# Minibinder recognition of a Glycomyces DUF222 protein

The target is a DUF222 domain-containing protein from Glycomyces, and the sequence used may represent only one domain. Its site is mostly helical, with some loop residues, and mixes hydrophobic and charged side chains.

Target sequence: MGQQISLGFDANEREFFARALEESGGPAHVTDALAAFVGFIDAADMVKRCNDIADQVRRDGSIDAADLRRSQLACEILFSSDIHGSGLDWEATTGLSDADAIGLLRRVQVKMLGLRR

Starting binder, 67 residues: MTLKEEQLLTLYKIIKFFIDQGLSDKEIFEEFKREIKYYGKYNPDDGMSEEEFESAARIIIKALRKQ

Here is the predicted structure of the unmutated complex.
């Protein structure tokens, strides 16, 4: 296990981030091209590692430093894209309204940007 | 880097990815219409507005297709 970074997320931010990463488990949504773009080896790697990251974040709110940038990008794409992620189905899948989810995304973005400096 | 700058950089990267995947301008815009709509409704003062997001997306697409 490499260097661990505390994300500083509250419970809602933690759950939002973890759920966004778990959307990688949809087989039609993640391709080898998407995985490489985000920073993983291939689709199988992205699915496995995003789920592992989600589990860790839920457990103790931390992340491997090597995963910081790619997990943020994965979260952004998996939340927003209809082709590669939840898109229009987010509320149905998670129970979070789109308004609440976008607010959590913004807070996550700000916190993770601060950590990447 | 400000929130707007991070949002712009992310937008550029994702649009470039979609262009490389062969999406048309219409298809790319369909991918972002929900983000543009939601950001405009709940955008913080230090982030991009709905109009800024849409304008940036159009500029980025045009620039990348010229290359």
């Amino acid at each position: 296990m490499g260097q661990q970074i505390s994300l500083g997320f509250d419970a809602n931010e933690r759950e939002f981030f973890a759920r966004a990463l778990e959307e990688s488990g949809g087989p039609a949504h993640v391709t080898d091209a998407l995985a490489a773009f985000v920073g993983f080896i291939d689709a199988a790697d992205m699915v496995k590692r995003c789920n592992d990251i989600a589990d860790q974040v839920r457990r103790d709110g931390s992340i491997d430093a090597a995963d910081l940038r790619r997990s943020q990008l994965a979260c952004e794409i998996l939340f927003s894209s209809d082709i590669h992620g939840s898109g229009l189905d987010w509320e149905a899948t998670t129970g979070l309204s789109d308004a609440d989810a976008i607010g959590l995304l913004r807070r996550v973005q700000v916190k993770m940007l601060g950590l990447r400096r | 880097m400000t929130l707007k700058e991070e949002q712009l950089l992310t937008l550029y990267k994702i649009i470039k990815f979609f262009i490389d995947q062969g999406l048309s301008d219409k298809e790319i815009f369909e991918e972002f219409k929900r983000e543009i709509k939601y950001y405009g409704k709940y955008n913080p003062d230090d982030g991009m507005s709905e109009e800024e997001f849409e304008s940036a997306a159009r500029i980025i697409i045009k620039a990348l297709r010229k290359q």

All structures and effects on binding are computed, not measured. Each candidate is compared with the parent sequence, the best design so far. The starting binder has no reliably predicted placement on the target.

## Y39F/P44V

With Y39F/P44V in place, the binder is predicted to bind worse. These loop mutations remove a hydroxyl and proline's backbone constraint, but neither design docks reliably, so contacts cannot explain the loss.

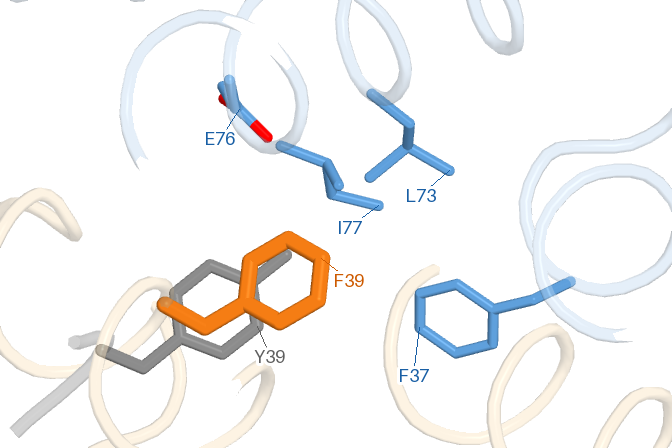
Y39F near target F37, L73, E76 and I77, with the old binder overlaid on the new pose (old side chain gray, new orange, target residues blue). Here and below, any dashes link polar atoms that lie close in one sampled model; the text follows the consensus of the predictions, so the two can differ.

## K13A

Modelling places K13A about level with the parent sequence. Removing this positive charge from helix 1 leaves the binding mode unresolved.

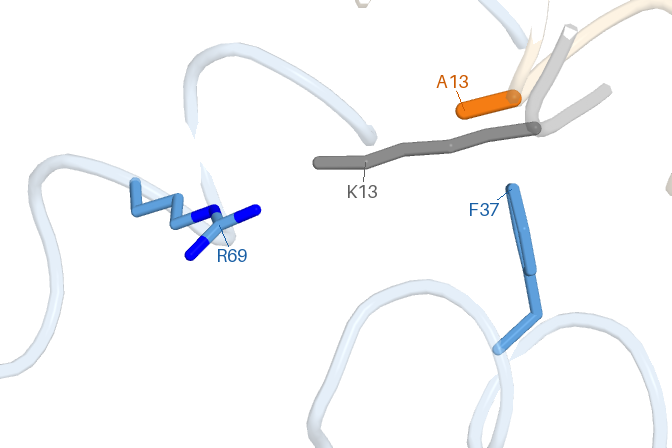
K13A with target F37 and R69.

## E6Q

The predicted consequence of E6Q for complex formation is a loss. Glutamine neutralizes a helix 1 charge while staying polar; without a dependable complex, the cause is unclear.

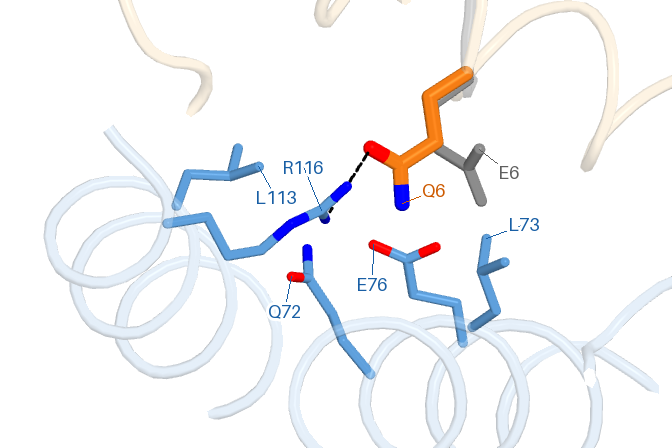
E6Q near target L73, E76, L113 and R116, with the old binder overlaid on the new pose.

## Q7R/Y42R

Carrying Q7R/Y42R, the binder is expected to bind less well. Arginines enter helix 1 and the loop after helix 2, but placement remains uncertain and neither can be singled out.

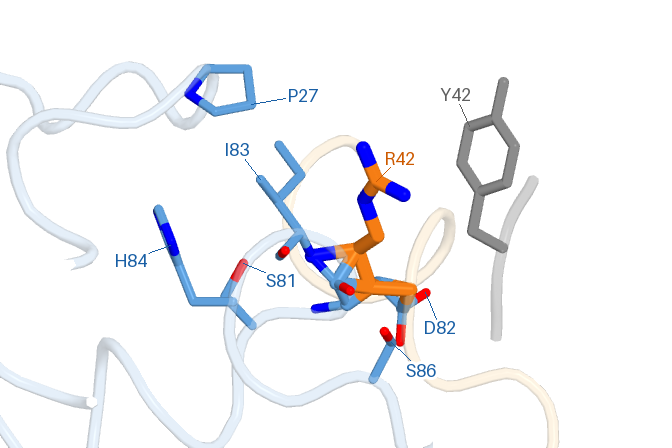
Y42R near target S81, D82, I83 and H84, with the old binder overlaid on the new pose.

## E35T

E35T ranks roughly alongside the parent sequence in predicted binding. The shorter, neutral side chain in helix 2 yields no defined interface, and the starting sequence remains the parent.

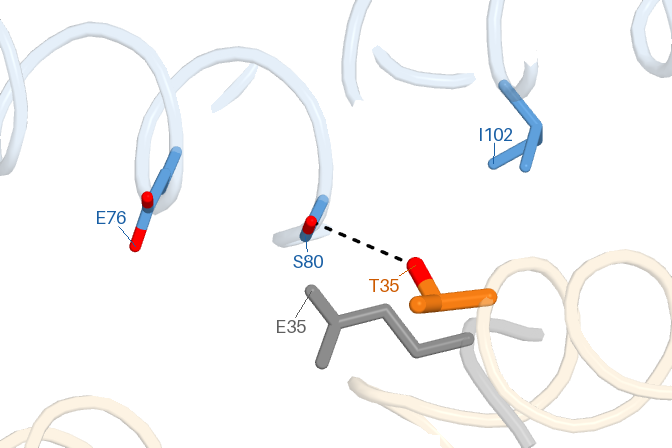
E35T with target E76, S80 and I102.

## K33R/G47Q/A57V

For K33R/G47Q/A57V, the computed effect is a gain. A credible complex appears, in which binder R33, in helix 2, forms a salt bridge with target D82. Arginine's guanidinium suits a carboxylate partner. Binder Q47 in the loop and V57 in helix 3 make no consistent target contact, but could help shape the fold, so credit cannot be divided. All three are carried forward.

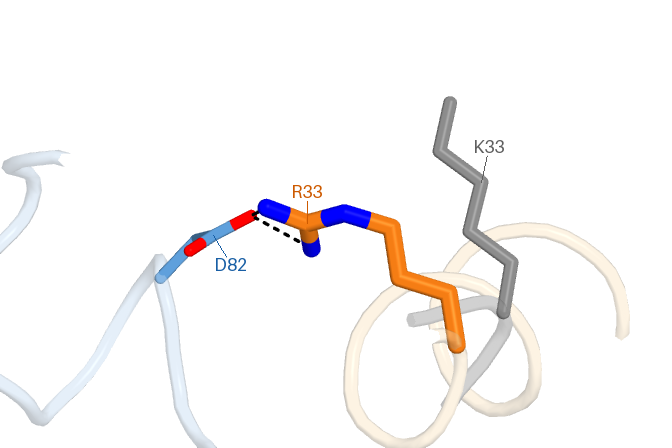
K33R with target D82.

## N43A/D45M/D46I

With N43A/D45M/D46I, predicted binding weakens. In the parent's loop, N43 rests against target R106, D46 grazes it and D45 has no regular partner. The candidate no longer docks reliably, perhaps because nonpolar replacements suit an exposed loop beside arginine poorly.

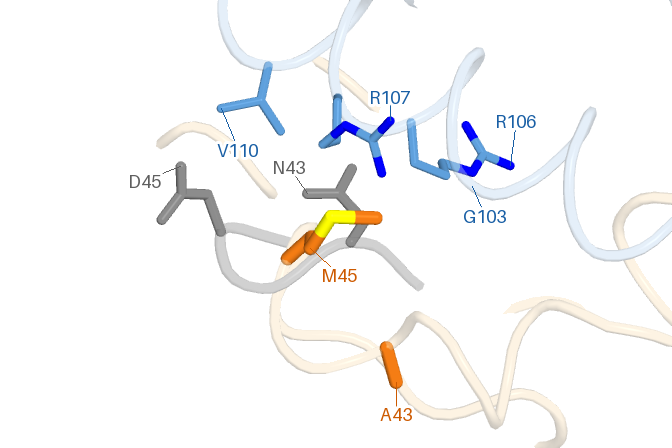
D45M and N43A with target G103, R106, R107 and V110.

## T10M/E35M

The model puts T10M/E35M below the parent sequence. Binder T10, in helix 1, had brushed target L73, while binder E35 lay against target I102. Methionines might seem suited to such hydrophobic neighbors, yet the placement becomes uncertain.

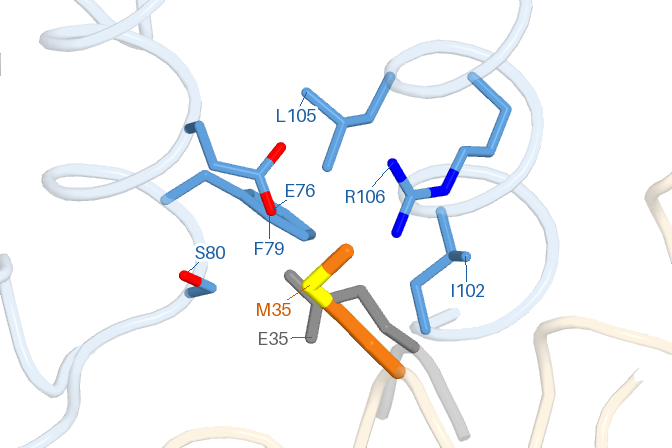
E35M with target E76, I102, L105 and R106.

## E35L

E35L brings a predicted loss, and the complex is again ill defined. Although binder E35 touches target I102, target E76 and R106 are also nearby. This single mutation suggests that a wholly nonpolar side chain is a poor match for these mixed surroundings.

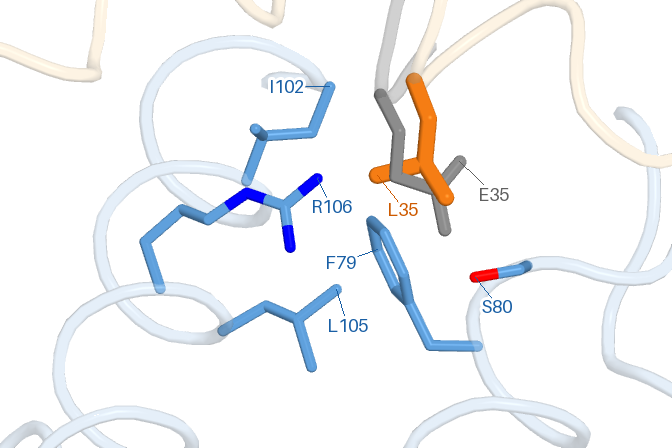
E35L with target F79, I102, L105 and R106.

## Y38R/D46E

Once Y38R/D46E is introduced, the binder is predicted to bind far worse, with no dependable docking. Binder Y38, in helix 2, had covered target D98, A99 and I102, whereas D46 only skimmed target R106. Losing the broad ring is the likelier cause, though it is not tested alone.

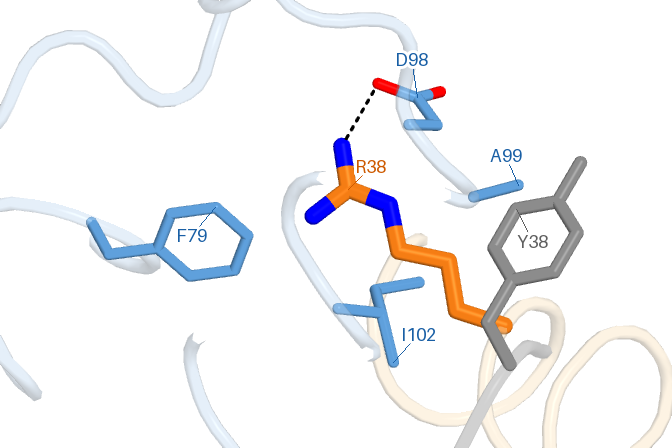
Y38R with target F79, D98, A99 and I102.

## I14F/R33L

I14F/R33L falls far below the parent sequence in computed binding, and its placement is unresolved. Binder I14, in helix 1, had nestled among target F37, E76 and I77, where phenylalanine may be too bulky. Leucine cannot keep binder R33's salt bridge to target D82. Either change could be responsible.

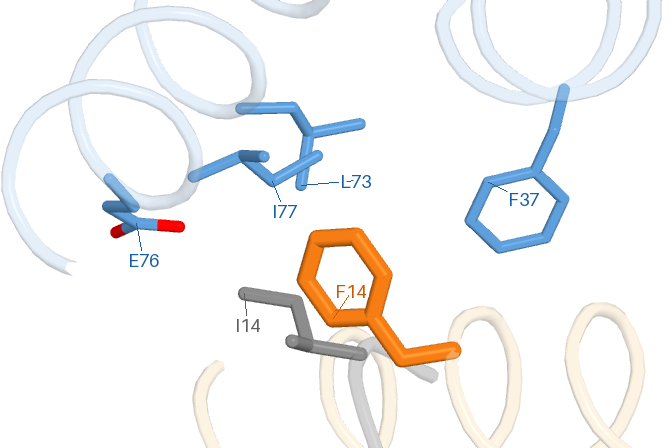
I14F with target F37, L73, E76 and I77.

## F17Y/E31Q/Y38L

The modelled result of F17Y/E31Q/Y38L is a large loss. Binder F17, in helix 1, had met target A33, L34, F37 and H84. Binder E31, in helix 2, had hydrogen-bonded to target S81 and the backbone of D82 and I83, despite sitting near D82's negative charge. With these altered and binder Y38's ring gone, no reliable complex remains, and the individual effects are inseparable.

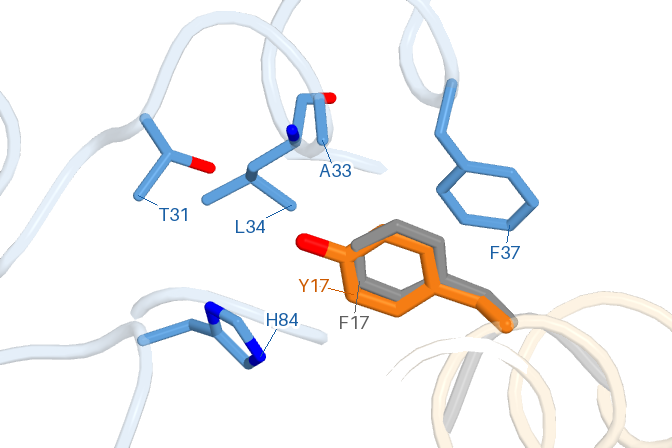
F17Y near target A33, L34, F37 and H84, with the candidate overlaid on the parent's pose.

## F17G

With F17G alone, the binder is expected to bind far more weakly and loses its defined placement. Glycine removes the ring that covered target A33, L34 and F37, and it also destabilizes helices. The result suggests that binder F17 is a hydrophobic anchor.

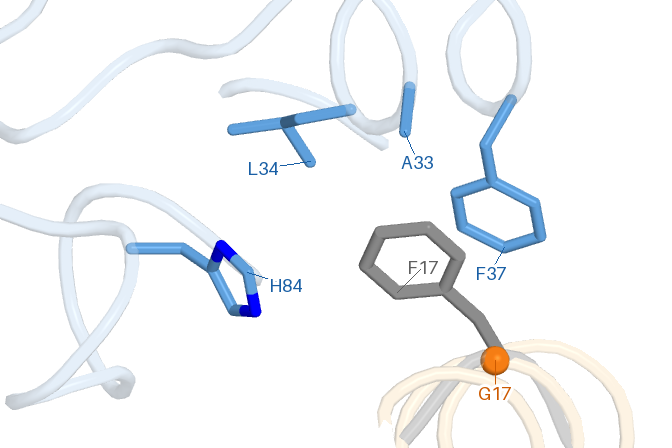
F17G near target A33, L34, F37 and H84, with the candidate overlaid on the parent's pose.

## F18Y/E35K

Prediction leaves F18Y/E35K about even with the parent sequence. In helix 1, binder F18's contact with target H84 gives way to glancing tyrosine contacts with I77, S81 and H84. Binder K35 trades target I102 for L105 and a salt bridge to E76, suggesting that either charge can be accommodated here. Binder Q7 reaches target R106, while binder R34 loses a hydrogen bond to the backbone of target S80. Neither mutation is kept.

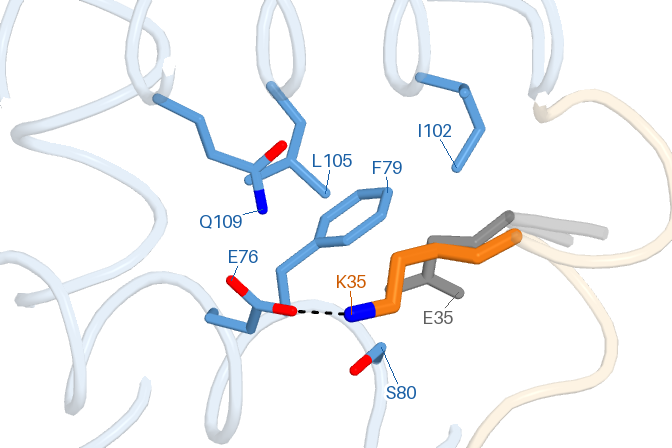
E35K with target E76, S80, I102 and L105.

## F18H/P44I

F18H/P44I gives a predicted gain. Binder H18 only grazes target S81 and H84, but in the loop I44 reaches target V110, a hydrophobic contact that proline lacked. Binder R34 leaves the backbone of target S80 for that of G87 and settles against F79, while binder I14 and E31 each give up a contact. Since the similar P44V belonged to a poorer candidate, isoleucine's value may depend on context. Both mutations enter the parent sequence.

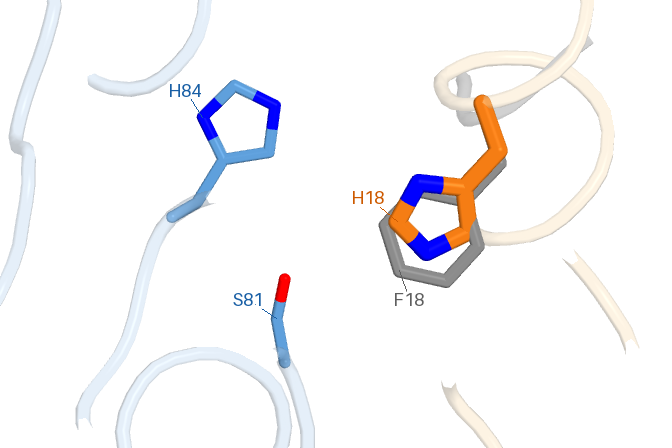
F18H with target S81 and H84.

## Y39Q/M48L

With Y39Q/M48L in place, the binder is predicted to bind better. In the loop, Y39 had leaned on target R106; Q39 hydrogen-bonds to it, as suits an amide beside a guanidinium. Binder L48 loses methionine's faint contact with that arginine, and binder I44 now meets it. Elsewhere, binder L3 shifts from target L113 to V110, and binder E6 forms a salt bridge with target R116. The pair is retained, with neither mutation isolated.

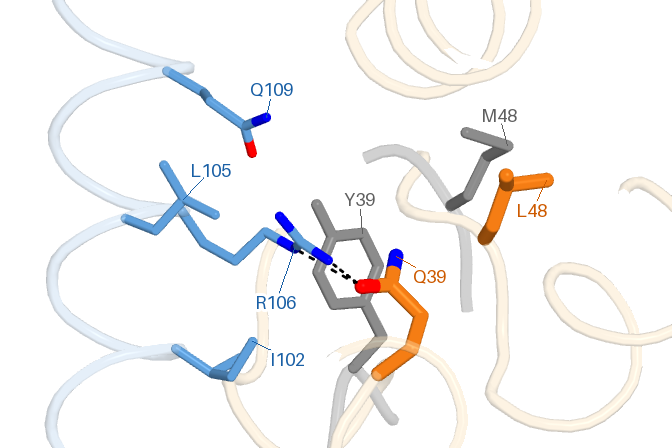
Y39Q and M48L with target I102, L105, R106 and Q109.

## E6L

Modelling ranks E6L above the parent sequence. Leucine gives up the salt bridge to target R116, keeps contact with L113 and adds Q109, while binder T10 and I14 now meet target E76. Nonpolar contact here seems worth more than an exposed ion pair, a benefit that the polar E6Q, tried in the starting sequence, would not offer. E6L is kept.

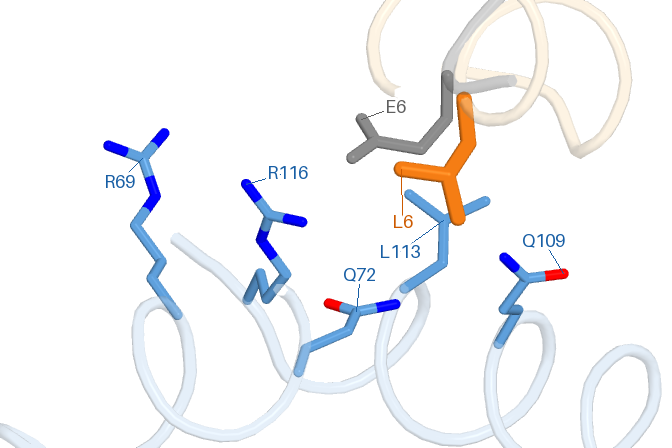
E6L with target Q72, Q109, L113 and R116.

## The resulting design

The best design combines E6L/F18H/K33R/Y39Q/P44I/G47Q/M48L/A57V. It is predicted to bind far better than the starting binder, through a confidently modelled interface.

Final sequence: MTLKELQLLTLYKIIKFHIDQGLSDKEIFEEFRREIKYQGKYNIDDQLSEEEFESAVRIIIKALRKQ

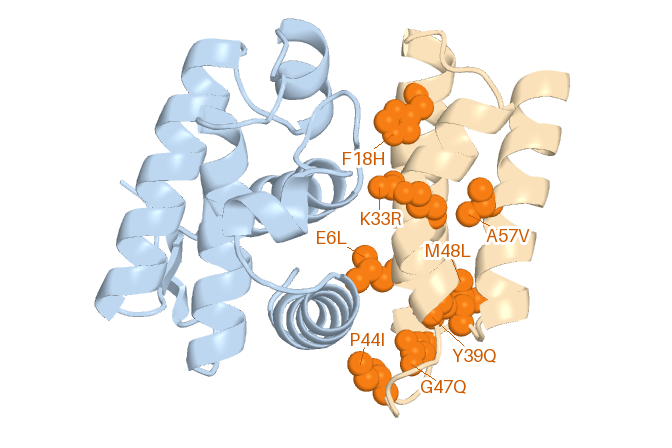
The final complex, with the target pale blue, the binder pale orange and side chains that differ from the start as orange spheres.

## What this target wants from a binder

The predictions favor a hydrophobic face on binder helix 1. F17 covers target A33, L34, F37 and I77, and I14 fits among target F37, L73, E76 and I77. Binder L3 and L6 extend this face to target V110 and L113. Single mutations support F17 and L6 most directly.

On helix 2, they favor polar partners for the target's loop and acidic residues: binder E31 for target S81, R33 for D82, and R34 for D98 and the backbone of F79 and G87. The aromatic binder Y38 covers target A99 and I102. Around target R106, the model places a salt bridge from binder E35, a hydrogen bond from Q39 and nonpolar contact from I44.

The predictions argue against stripping the ring from binder position 17 or putting leucine at 35. With less certainty, because the mutations came in groups, they also disfavor enlarging I14, replacing R33 or Y38, and making loop positions 43, 45 and 46 nonpolar together.